The target is the bacterial nitrogenase-stabilizing/protective protein NifW.

Target sequence: MTDDEFDLDLSELSSAEDFLDYFAIAYEPAVVQVNRLHILQRFHDYLEQVDEMPDSTQARWALHADLLKAAYQDFLASNAATEKVFRVFRMNEPRSVAVPLSDLTKQVPHAPPV

Starting nanobody, numbered sequentially along the chain: QVQLQESGGGLVQAGGSLRLSCAASGRIPEFQKMGWYRQAPGKEREFVATIRFKGRTNYADSVKGRFTISRDNAKNTVYLQMNSLKPEDTAVYYCAAYAKNGDQNTGGAIETTYWGQGTQVTVSS

Here is the predicted structure of the unmutated complex.
């Protein structure tokens, strides 16, 4: 696959499911259904923080797959943590854990260890 | 592993139509591209049509307007609708599918192209 085809393919993906399917990442549909835009925003944030993009298309593909997998996995743990935080909020308001996706573009990404 | 099986070939009169199908089976990866190639006797295999993951198509000039490629990702199947067939379209038609998968050991990607065994299309004048 040439760089042109990879970039064109990426430009045509829209949903979180499109990206997860394209990069062959297995996922729980229920997690994705509730976190679609958050997963995509986290993925975009991780990509923006890459200091030096690899030159080869193979390495670029692998980096995208790794970062998307990390973004998805963040919302496995974040969904569980969000449930715990909502319970704590009922007891200890306030806490800000729900951030509009537009506000996430400026945050330093959570680059979890794989 | 992955097997591609073409079907729908045969003998047809010039001006006629055929629909080729190619179904993938086995341990099927996500295919970023699927397509059709053909080889006439004494000629090199040539590109006919491809379709990308989200449906972007590309056609050889010789088939534009007559052939239509489509895919059904749920069935892992690609189709080639061939209309207004000409004797020059006579060839063995091969299905191809392209997949890229991550390699956890190297951190890179593994690229694989899978080929079918081919189906004969013969267009009589």

Nothing here is measured in an assay; all structures and effects on binding are a model's predictions.

The first step combines R52L in CDR2 of the nanobody with Y98D in CDR3, and predicted affinity falls sharply. In the starting design, R52 forms salt bridges with target E5 and D9, while Y98 rests against target M1. The variant cannot be placed reliably on NifW. Removing a positive charge and adding a negative one probably suits this acidic surface poorly, although the two effects cannot be separated. The starting design remains the current lead.

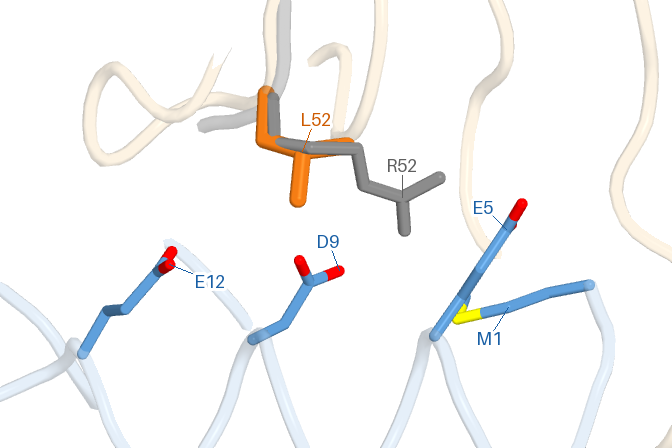
R52L is laid onto the earlier pose near target E5, D9 and E12, with the old side chain gray, the new one orange and target residues blue. Dashes in these pictures mark polar contacts in a single prediction; the text follows the consensus of the predictions, so the two can differ.

The second step, Q104Y in CDR3, leaves predicted affinity about the same. The glutamine has no persistent partner, whereas the tyrosine, in a shifted pose, lies against target A62, L63 and D66 and makes a backbone hydrogen bond to D66. The backbone of binder N105 also bonds to D66, but binder D103 comes close to that same carboxylate, and repulsion may cancel the gains. The substitution is not kept.

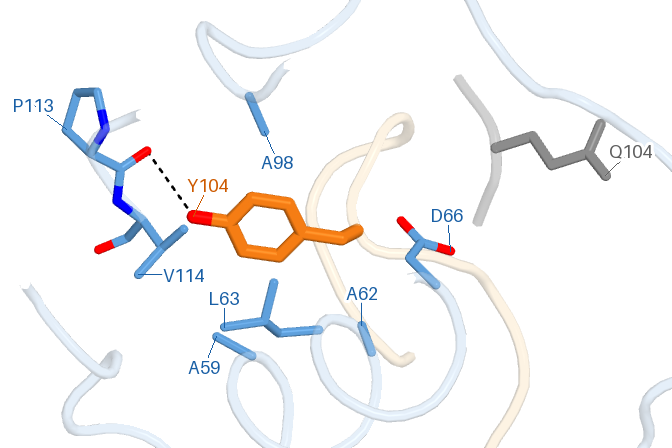
Q104Y is shown near target A62, L63 and D66, with the old binder laid onto the new pose.

Pairing Q104Y with G102P, also in CDR3, gives a better predicted binder. Where the glycine only grazes target W61, the proline packs against W61 and A24. Y104 now lies on target K69, and binder A109 loses its packing on target Q58. Since Q104Y alone is neutral, the proline seems to matter, either by itself or together with the tyrosine; its ring adds nonpolar surface and may stiffen the loop. This variant becomes the current lead.

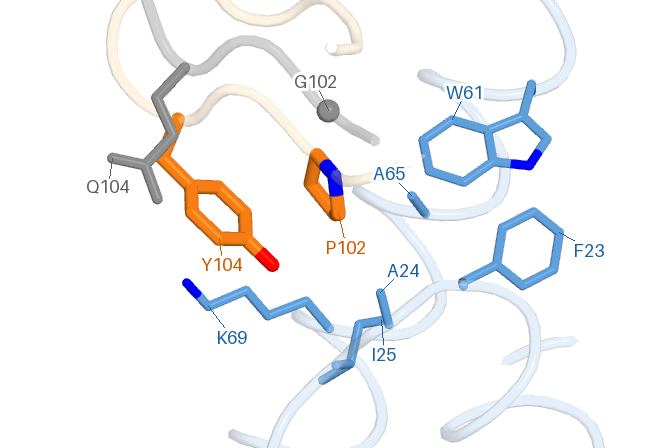
G102P and Q104Y are shown with target A24, W61 and K69.

With N101Y and P102Y in CDR3, the modelled interface deteriorates markedly. N101 of the current lead packs on target A24, but Y101 only brushes A24 and W61. Y102 keeps the contact with target W61 and trades A24 for A62 and A65. The pose shifts, and binder R56 loses a salt bridge to target E5. Adjacent aromatic rings may be too bulky for the loop to sit as before, and neither is retained.

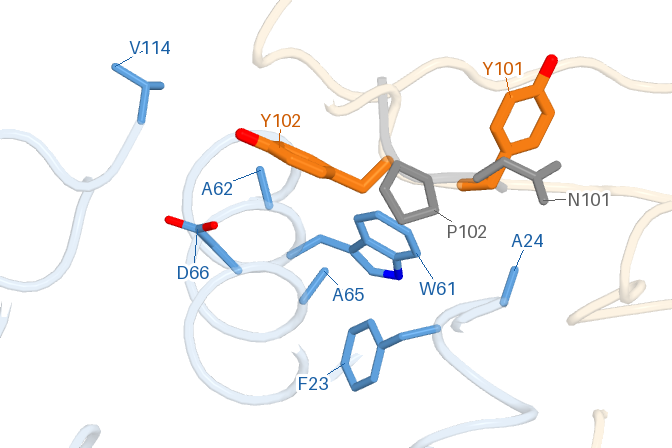
N101Y and P102Y are shown with target A24, W61, A62 and A65.

K100L, in CDR3, is level with the current lead by the score. The lysine packs on target W61; the leucine touches both W61 and M1, and binder E111 gains a hydrogen bond to the M1 backbone. Against this, binder R56, P102 and Y104 lose their respective contacts with target E5, A24 and K69. The changes appear to balance, and K100 stays.

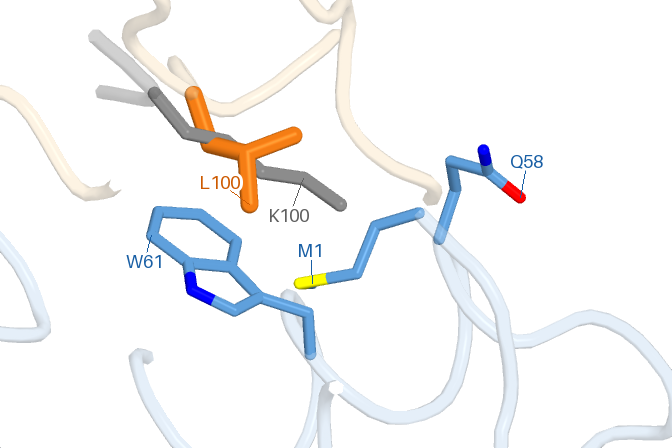
K100L is shown with target M1, Q58 and W61.

The next step joins K54V in CDR2 to N101D in CDR3 and yields a much poorer predicted binder, which is set aside. K54 lies along target E12, L13 and D18 and ends in a salt bridge to D18, which a short, uncharged valine cannot supply. D101 also brings negative charge to a position beside target A24. Either change could be responsible, as the variant has no dependable pose to inspect.

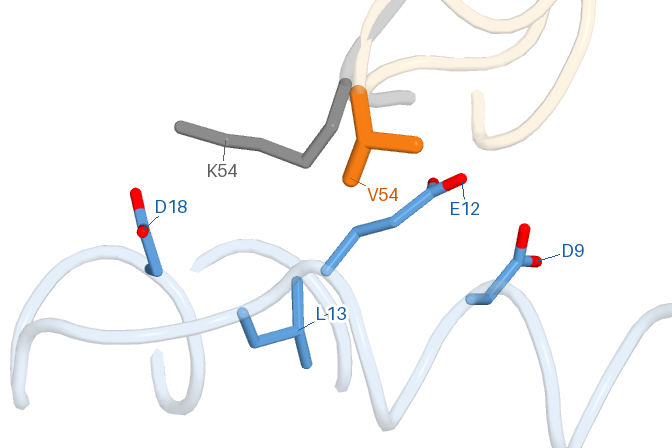
K54V is laid onto the earlier pose beside target E12, L13 and D18.

When K54A is combined with Y104P, predicted affinity decreases steeply. Alanine can reproduce neither the reach of the lysine nor its pairing with target D18. Proline removes the ring that rests on target K69 and restricts the CDR3 backbone. The model settles on no clear binding mode, so these explanations are inferred from the old contacts, and the current lead stands.

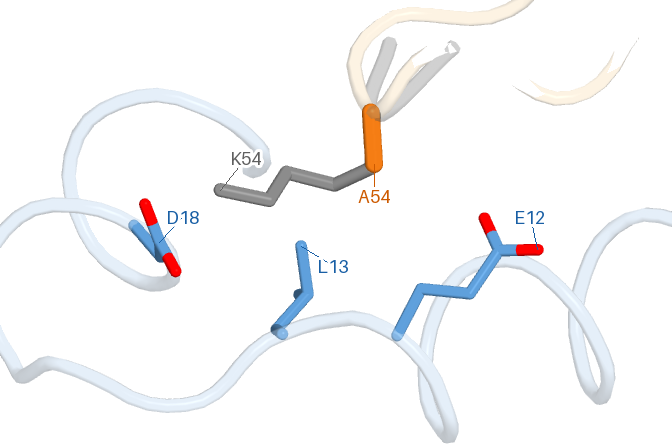
K54A is laid onto the earlier pose near target E12, L13 and D18.

F53H and R56K, both in CDR2, produce a variant that is far inferior by the score. In the current lead, F53 packs against target L13, D21 and Y22, while R56 lies on target L8 and E12 and forms salt bridges with E5, D9 and E12. The substitutions look conservative, yet the variant has no trustworthy placement and is dropped. Histidine is smaller and more polar than phenylalanine, and lysine spans several carboxylates less readily than arginine, so keeping a ring and a charge may not be enough.

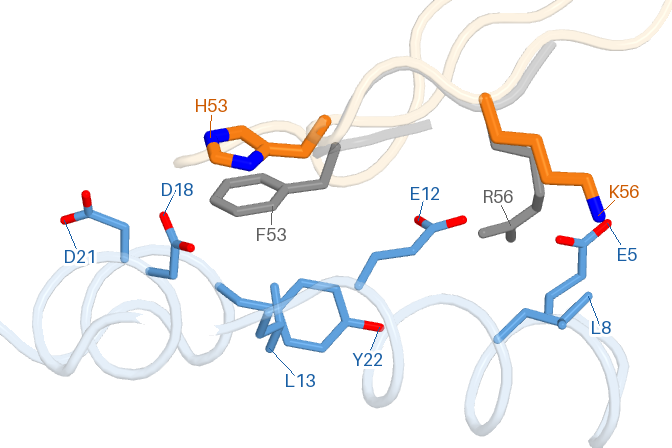
F53H and R56K are laid onto the earlier pose with target E5, L8, E12, L13, D21 and Y22.

The following step makes K54N in CDR2 and Y98V in CDR3, and predicted affinity falls far below that of the current lead. Asparagine lacks the charge to pair with target D18, and valine offers less surface than the tyrosine that touches target M1. No reliable complex emerges, and both are discarded. The shared result of valine, alanine and asparagine at position 54 points to a need for the lysine, although each comes with a second substitution.

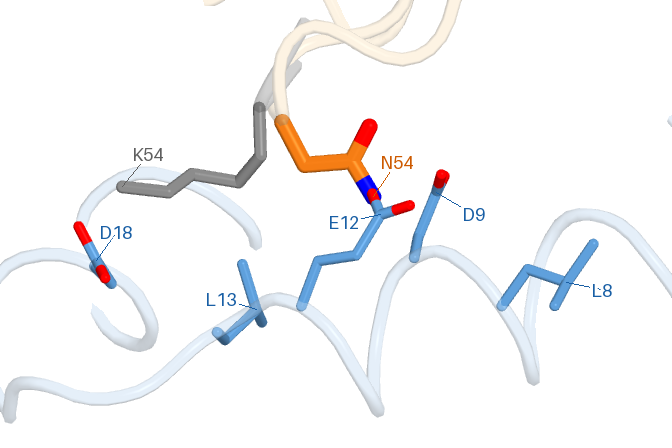
K54N is laid onto the earlier pose among target D9, E12, L13 and D18.

Y98W on its own makes no appreciable difference to predicted affinity. The tryptophan does not hold the tyrosine's contact with target M1, but binder P102 gains packing on target A65, and the backbone of binder A109 bonds to target Q58. Contact between position 98 and M1 thus seems dispensable when others compensate. The current lead keeps Y98.

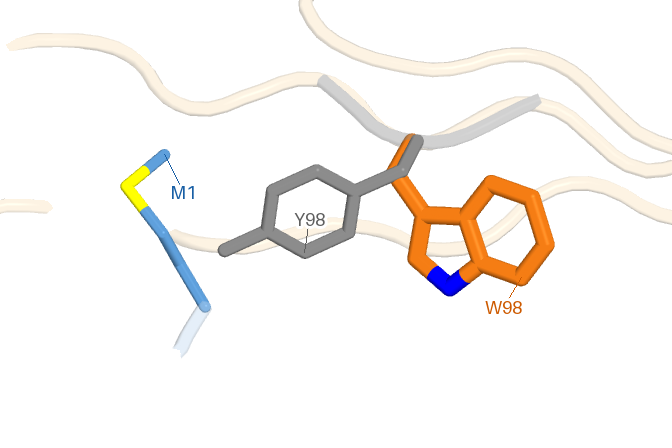
Y98W is shown with target M1.

With K100M in CDR3, predicted affinity rises. The methionine keeps the lysine's packing on target W61 and extends it to M1 and Q58. Binder A109 gains a backbone hydrogen bond to Q58, and binder E111 bonds to the M1 backbone, while R56, P102 and Y104 lose the same contacts as with K100L. Because leucine is neutral here, removing the charge is unlikely to be the whole explanation. The longer, unbranched methionine probably fits this patch more closely, and it is carried into the current lead.

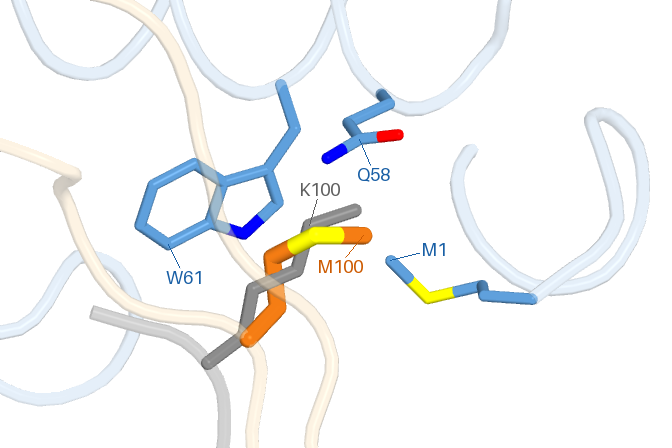
K100M is shown with target M1, Q58 and W61.

N101P together with Y104F, both in CDR3, gives a poorer predicted binder. In the current lead, N101 lightly touches target A24 and W61, and Y104 lightly touches target A24 and K69; neither replacement keeps a stable contact. Binder K33 gains a salt bridge to target E5, and binder Y98 a hydrogen bond to the target M1 backbone, so the contacts do not readily explain the decline. The pair is not adopted.

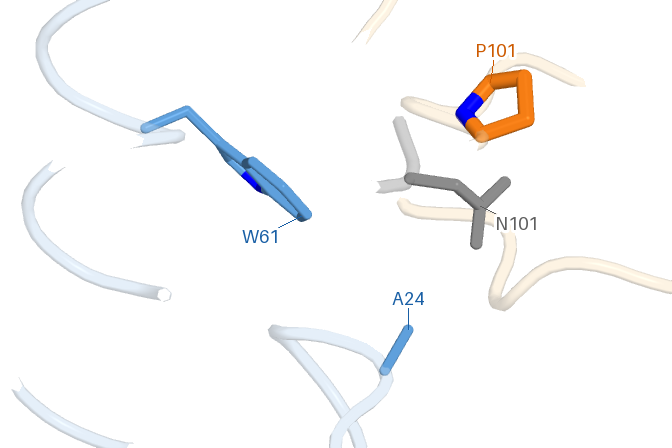
N101P is shown with target A24 and W61.

Q32N in CDR1 and E111D in CDR3 each shorten a side chain, and predicted affinity is essentially unchanged. N32 still packs on target Y22 but no longer bonds to its backbone, while D111 preserves the bond to the target M1 backbone. Elsewhere, binder K33 pairs with target E5, binder Y98 leaves M1, and binder A109 exchanges its hydrogen bond to target Q58 for packing. These trades seem to even out, and the current lead is retained.

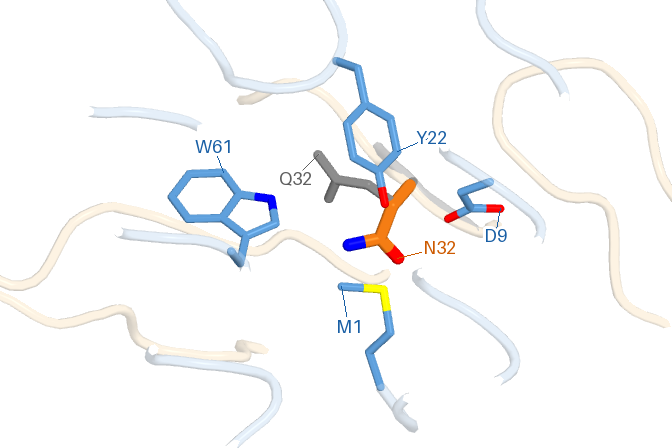
Q32N is shown with target M1, D9, Y22 and W61.

The next step introduces E30P in CDR1 and N101V in CDR3, and the modelled interface improves. P30 keeps the glutamate's packing on target D21 and adds A24, while V101 turns a glancing contact with A24 into steady packing. Binder Y104 regains target K69, and binder M100 loses target Q58. Removing a carboxylate beside D21 and placing nonpolar groups around A24 are both plausible causes, but neither substitution is tested alone. Both enter the current lead.

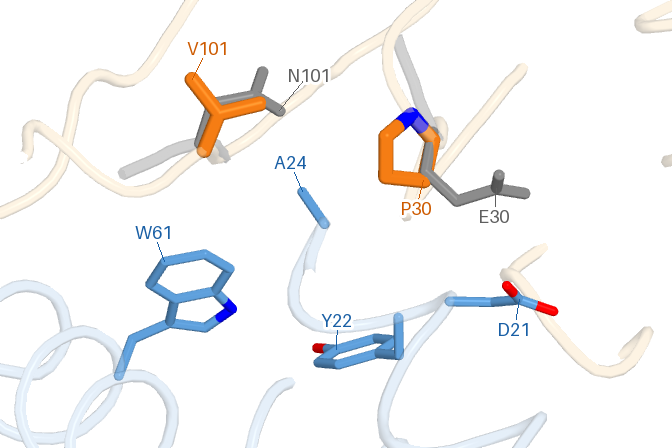
E30P and N101V are shown with target D21, Y22, A24 and W61.

A109G, in CDR3, is inferior by the score. Glycine still hydrogen-bonds to target Q58, backbone to backbone, but the alanine's packing on target W61 disappears. Binder M100 and E111 gain contacts with Q58, whereas binder V101 and Y104 lose theirs with target A24 and K69. The methyl group probably both covers W61 and limits the loop's flexibility, and A109 is kept.

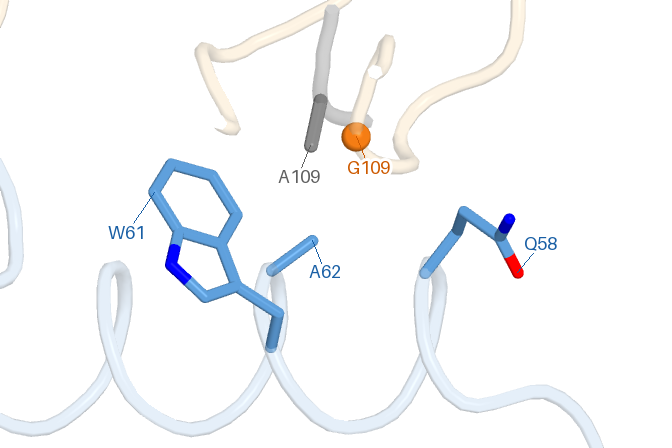
A109G is shown with target Q58, W61 and A62.

With R52K and R56L in CDR2, predicted affinity decreases greatly. K52 retains the salt bridge to target D9 but loses the one to E5. L56 still packs on target L8, but gives up the packing on E12 and the salt bridges to D9 and E12. Weaker charge pairing along this acidic helix is the likely cause, though the share of each substitution is unknown. Neither is carried forward.

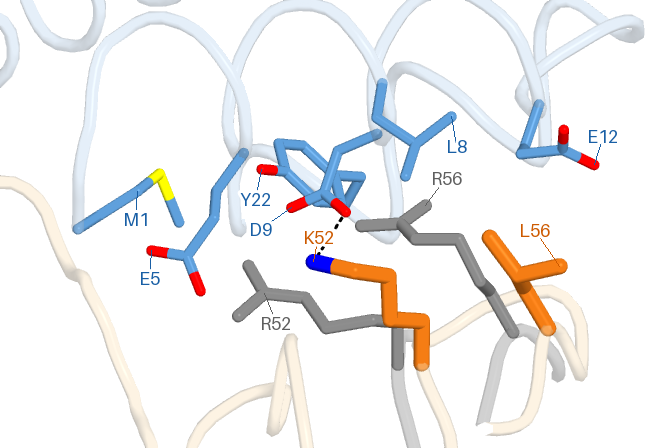
R52K and R56L are shown with target E5, L8, D9 and E12.

The best design of the series carries E30P, K100M, N101V, G102P and Q104Y. It is a far better predicted binder than the starting nanobody, and its interface is modelled with confidence.

Its sequence is: QVQLQESGGGLVQAGGSLRLSCAASGRIPPFQKMGWYRQAPGKEREFVATIRFKGRTNYADSVKGRFTISRDNAKNTVYLQMNSLKPEDTAVYYCAAYAMVPDYNTGGAIETTYWGQGTQVTVSS

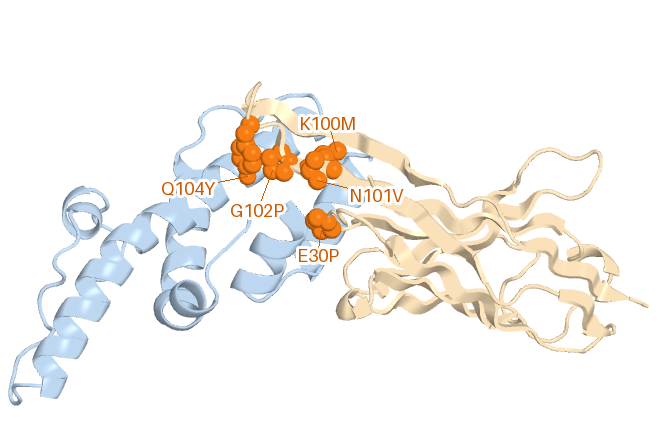
The whole final complex is shown with the target pale blue, the binder pale orange and the side chains that differ from the start as orange spheres.

Against NifW, the predictions favor a positively charged CDR2, with R52 facing target E5 and D9, R56 facing D9 and E12, and K54 facing D18. Between them, binder F53 supplies a nonpolar ring for target L13 and Y22. Every variant that alters these positions is a far poorer predicted binder, although none changes just one residue. Elsewhere, the predictions favor nonpolar side chains of modest size: P30 and V101 around target A24, and M100, P102 and A109 around target W61, with M100 also reaching M1. Binder Y104 rests on target K69 but shows no benefit alone, and positions 32, 98 and 111 tolerate the conservative replacements tried. The changes to avoid, by these predictions, are stripping positive charge from CDR2, adding acidic residues opposite this acidic surface, crowding positions 101 and 102 with aromatic rings, and reducing A109 to glycine.